The target is the bacterial ATP-dependent dethiobiotin synthetase BioD.

Target sequence: MSLPTQIRVITGTDTDVGKTHATAHIAARYLAAGHTVHVDKPVQTGVADGAETDVQTVRRLLGAPAALTCTEGVRLEPAMAPVDAARLTDSRLPDLSWQLARLERVVSGDVLLIEGAGGVSVEMCPGTDMADLARELSVPLDVVARPGLGTQNHTLLTLEYAVRRQVRLGALIVCRVPAEPDPVVQANLTHLRALADRFDMTWGPHIAERTPSPS

Starting binder: RIIMLEFDATMTPEQKARYAELLLNFGRNLGDDDDDIEYEVVEEDEDGNQEPERLDEEEMEAILERLRR

All structures and binding changes here are computed rather than measured, with each variant judged by a modelling program's score for its interface.

## Variant 1

With the starting binder as the baseline, what do the mutations M11Y and Y19H do?

Prediction: The pair is far inferior by the score. Binder Y19 lies against target A28, R29 and A32 and hydrogen-bonds to R29, while loop residue M11 only grazes R29. The variant cannot be placed reliably. Histidine may cover this patch poorly, but either mutation could be responsible.

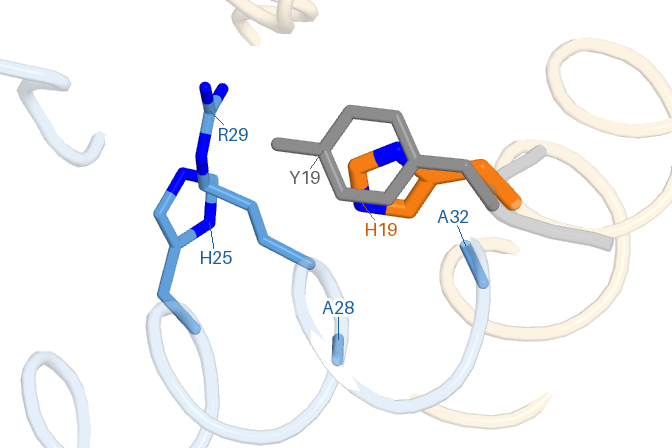
Y19H beside target H25, A28, R29 and A32, with the old side chain gray, the new one orange and target residues blue. In every panel, a dashed line is a polar contact in that particular model; some don't hold up in repeat predictions, and the text doesn't count them.

## Variant 2

How does the binder take E6P with L22I?

Prediction: They strongly destabilize the modelled complex, leaving its arrangement uncertain. Strand residue E6 makes a backbone hydrogen bond to target R29, and helix residue L22 rests on target A28, L31 and P65. Proline could distort the strand, and isoleucine's branch near the backbone could spoil the fit.

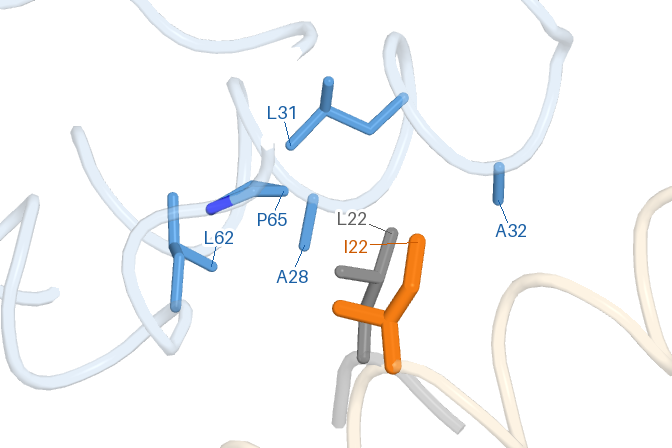
L22I with target A28, L31, A32, L62 and P65.

## Variant 3

What about Q15L and N29Q, both in the binder's first helix?

Prediction: The score ranks this variant far inferior, and no dependable placement emerges. Q15 touches target A32 and A33, while N29 hydrogen-bonds with target R60 and leans on L61. Glutamine's extra carbon may misalign those bonds, though Q15L could also contribute.

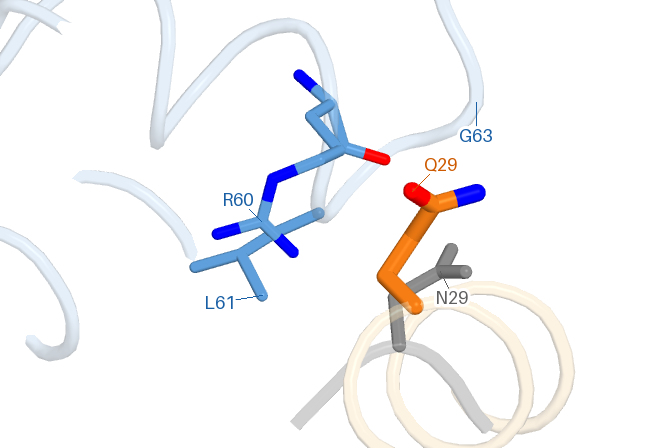
N29Q near target R60, L61 and G63.

## Variant 4

Now consider D35G with R54P: what follows?

Prediction: A large destabilization is expected, with the binder's position unresolved. Glycine removes the salt bridge from loop residue D35 to target R210. R54 only brushes target A179, but proline there might disrupt the binder's third strand.

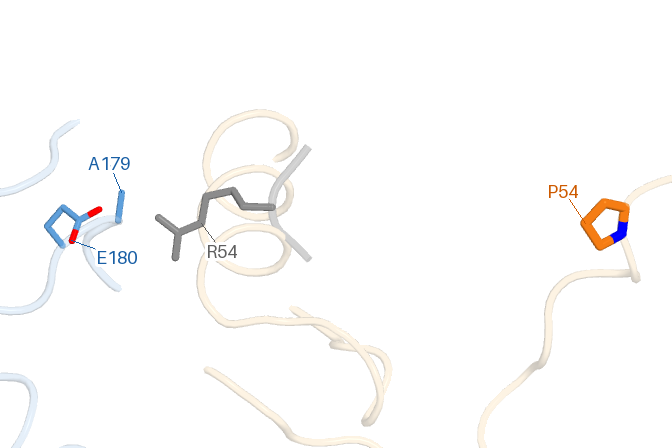
R54P, overlaid on the baseline's pose, near target A179 and E180.

## Variant 5

Does M4K, in the first strand, make a difference?

Prediction: The score is essentially unchanged, so the baseline stays. Methionine skims target H25 and H206, and lysine makes a backbone hydrogen bond to H25. Such a bond need not depend on the side chain, which may explain the tolerance.

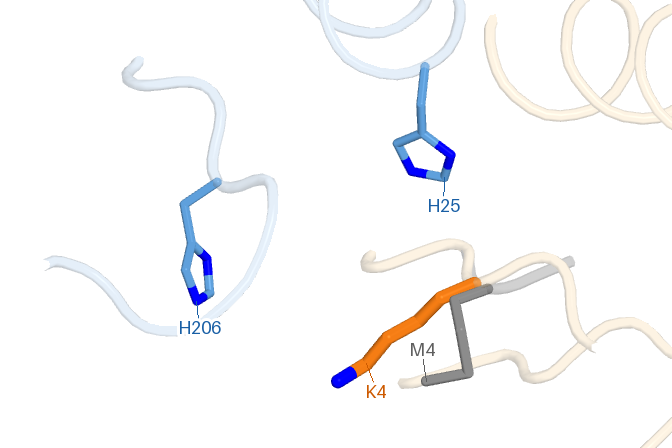
M4K beside target H25 and H206.

## Variant 6

What happens with L23M in the first helix?

Prediction: It is superior by the score and becomes the baseline. Both side chains pack against target H25, and binder Y19 loses its contact with target A28. Flexible methionine may fit the histidine ring better, but the contacts do not explain the gain.

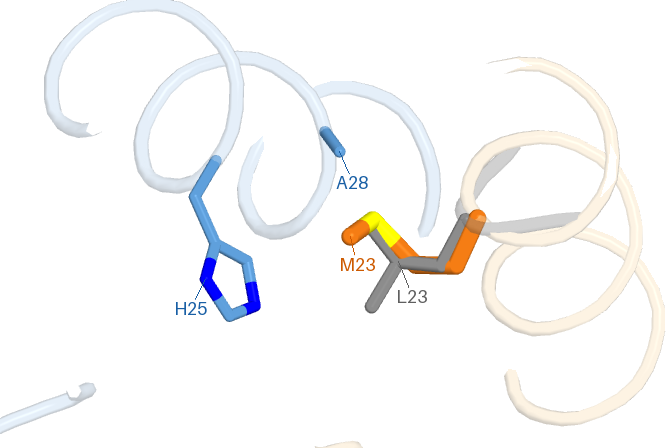
L23M with target H25 and A28.

## Variant 7

Suppose we add two lysines, E6K and Q15K?

Prediction: The modelled complex is about as stable as before, and neither is kept. Binder position 6 retains its backbone bond to target R29, and position 15 still touches target A33. The negative charge of E6 appears dispensable.

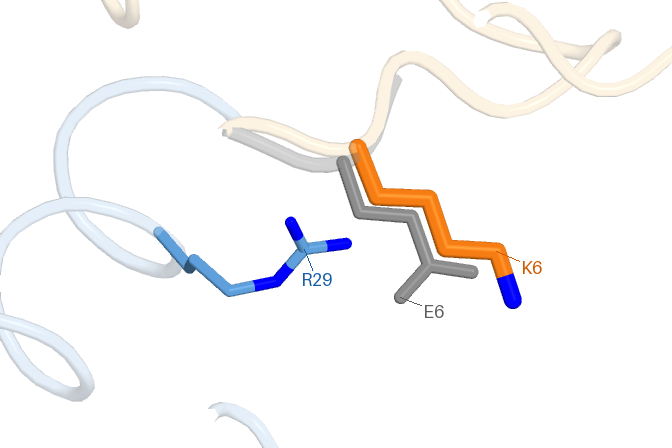
E6K next to target R29.

## Variant 8

How do R18K and L22Y fare?

Prediction: By the score, they are far inferior. Binder R18 rests on target A32, and L22 on target A28, L31 and P65. The variant has no trustworthy placement. Tyrosine may be too bulky for this site, although the shorter lysine could matter too.

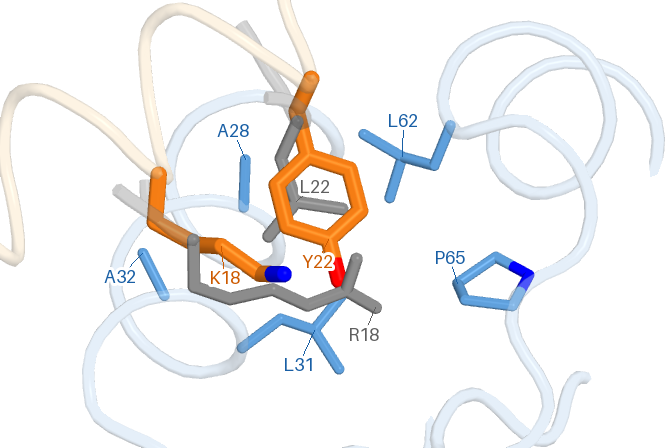
L22Y and R18K with target A28, L31, A32, L62 and P65.

## Variant 9

And L22D on its own?

Prediction: This mutation sharply destabilizes the computed complex, leaving no reliable binding arrangement. Leucine's partners, target A28, L31 and P65, are all nonpolar. Aspartate would probably give up that packing and bury an unpaired charge.

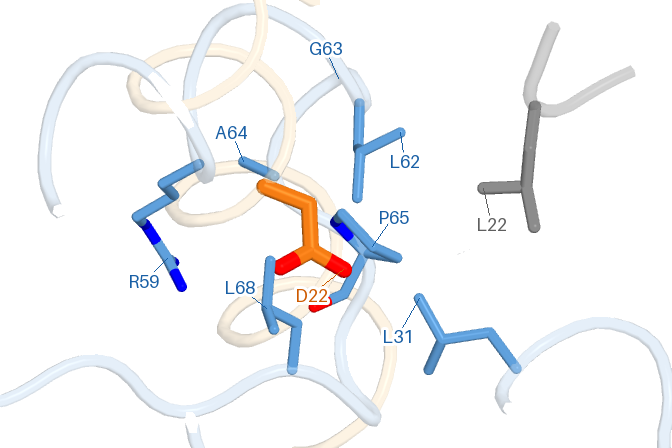
L22D, overlaid on the baseline's pose, amid target L31, R59, L62, G63, A64, P65 and L68.

## Variant 10

What do we expect from E6F with Y19L?

Prediction: The pair stabilizes the modelled complex and joins the baseline. F6 keeps the backbone bond to target R29 and adds packing on H206. L19 gives up tyrosine's hydrogen bonds to target H25 and R29 but covers A28, R29 and A32. Binder F26 also reaches target H25. Nonpolar packing seems to outweigh the lost bonds, though neither mutation can be credited alone.

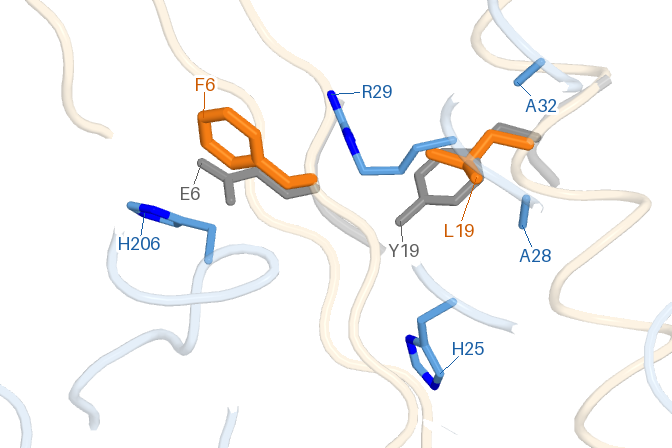
Y19L and E6F with target H25, A28, R29, A32 and H206.

## Variant 11

What does D8P do in the loop after the first strand?

Prediction: It is inferior by the score. D8 forms a salt bridge with target R29, whereas proline makes no lasting contact. Binder M4 gains a backbone bond to target H25, but binder F26 slips off that residue. The lost charge pair, or a stiffer loop, plausibly accounts for the decline.

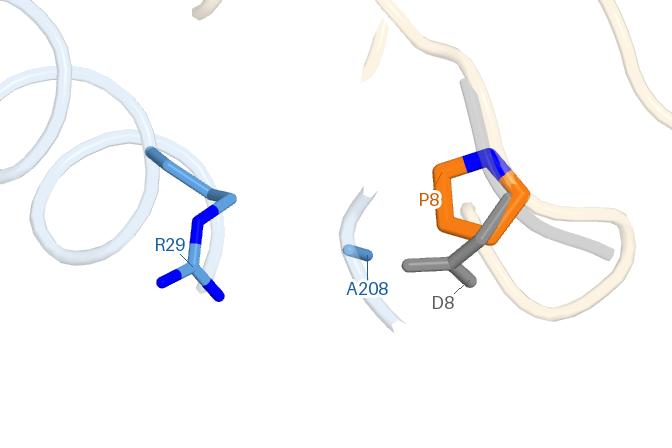
D8P near target R29 and A208.

## Variant 12

How about R1M, at the binder's N-terminus?

Prediction: A more stable complex is computed, and M1 is carried forward. Arginine hardly reaches target H21 and V177, while methionine packs against target R176. Binder L22 also regains contact with target P65. An uncharged side chain probably sits more comfortably beside the target's arginine.

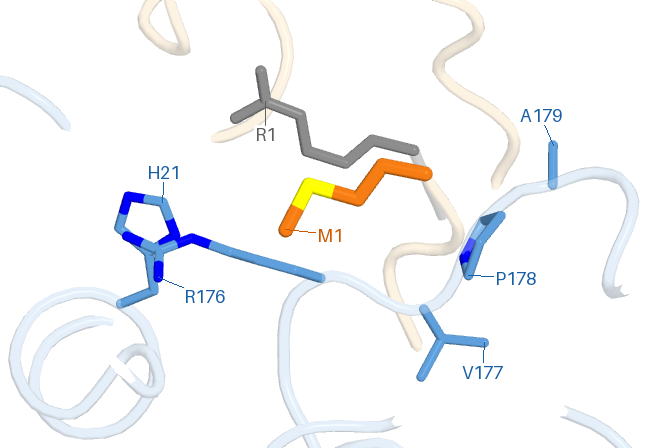
R1M with target H21, R176, V177, P178 and A179.

## Variant 13

What comes of D8W with L22I?

Prediction: The variant is far inferior by the score and cannot be positioned with confidence. In this baseline D8 only grazes target R29, while L22 nestles among target A28, L31, L62 and P65. Isoleucine is again a suspect, but so is the bulky tryptophan.

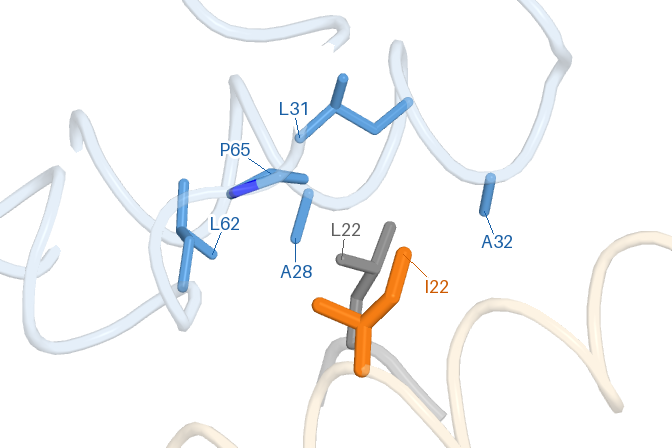
L22I among target A28, L31, A32, L62 and P65.

## Variant 14

What if L22I is paired with Q50T instead?

Prediction: The modelled complex is greatly destabilized. Binder position 50 makes no persistent target contact with either residue. I22 keeps target A28 and L31 and picks up A32, but loses L62 and P65. Binder N25 also loses its hydrogen bond and packing with target L62. This points to isoleucine's shape, though L22I is never tested alone.

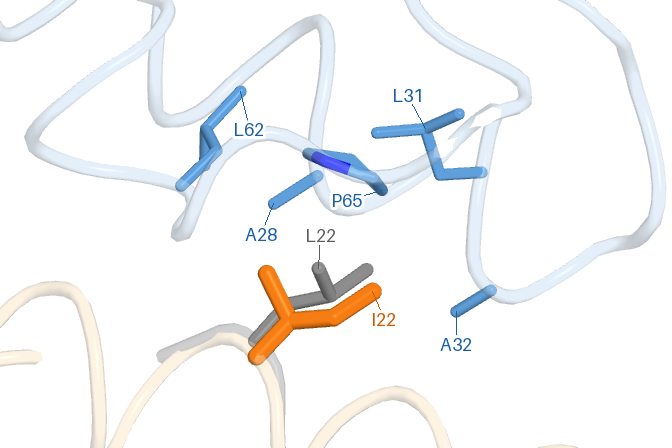
L22I against target A28, L31, A32, L62 and P65.

## Variant 15

Where do F6Y and L30E leave us?

Prediction: The score finds them inferior to the baseline. Y6 preserves the backbone bond to target R29. At the helix's end, L30 touches target H21 and L61, whereas E30 contacts and hydrogen-bonds to H21 but leaves L61. The polar bond may not repay the lost packing, and tyrosine's share is unknown.

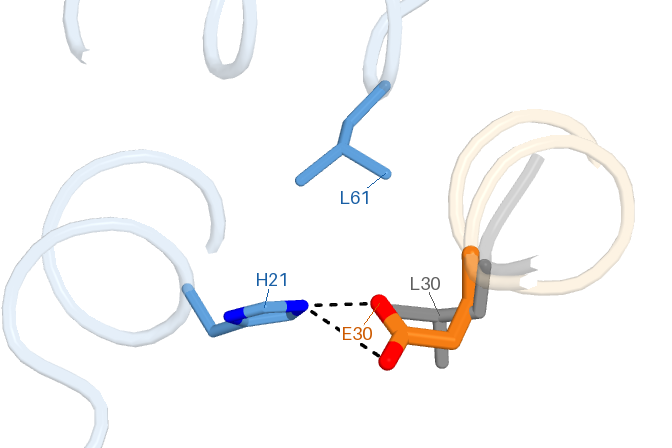
L30E beside target H21 and L61.

## Variant 16

What is the effect of L19F with E38V?

Prediction: Together they stabilize the computed complex and are kept. F19 holds leucine's contacts with target A28, R29 and A32 and extends to H25. In the second strand, V38 still touches target A179 but removes a negative charge near target E180, which now forms a salt bridge with binder R54. Broader packing and reduced repulsion may both help.

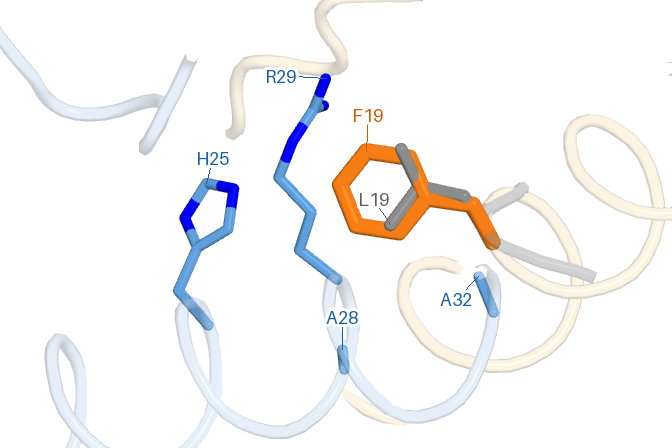
L19F with target H25, A28, R29 and A32.

## What BioD asks of a binder

The best design carries R1M, E6F, Y19F, L23M and E38V, and is far superior to the start by the score.

Final binder: MIIMLFFDATMTPEQKARFAELMLNFGRNLGDDDDDIVYEVVEEDEDGNQEPERLDEEEMEAILERLRR

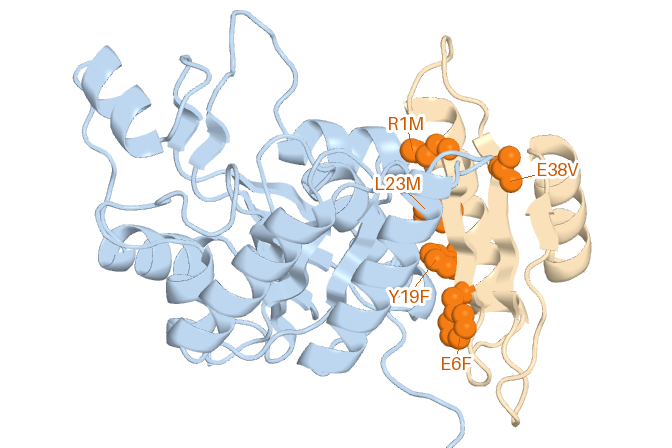
The whole final complex, with the target pale blue, the binder pale orange and side chains that differ from the start as orange spheres.

The predictions favor a binder helix with a largely nonpolar face. Leucine at 22 fits target A28, L31, L62 and P65, and every variant replacing it fares far worse. F19 covers target H25, A28, R29 and A32, with M23 also on H25. F26 packs on target H21, A24 and L61, and L30 on H21. Binder N25 and N29 add hydrogen bonds to the target backbone from R60 to L62.

Around the helix, the favored design places uncharged M1 by target R176, F6 by H206, and I2 and V38 by A179. Binder D8 and R54 pair with target R29 and E180. Position 4 tolerates lysine, as do 6 and 15 together.

The predictions argue against aspartate at binder position 22 and proline at 8. Less certainly, since these come from paired mutations, they discourage isoleucine or tyrosine at 22, histidine at 19, glutamine at 29, acidic residues at 30 and 38, and proline in the strands.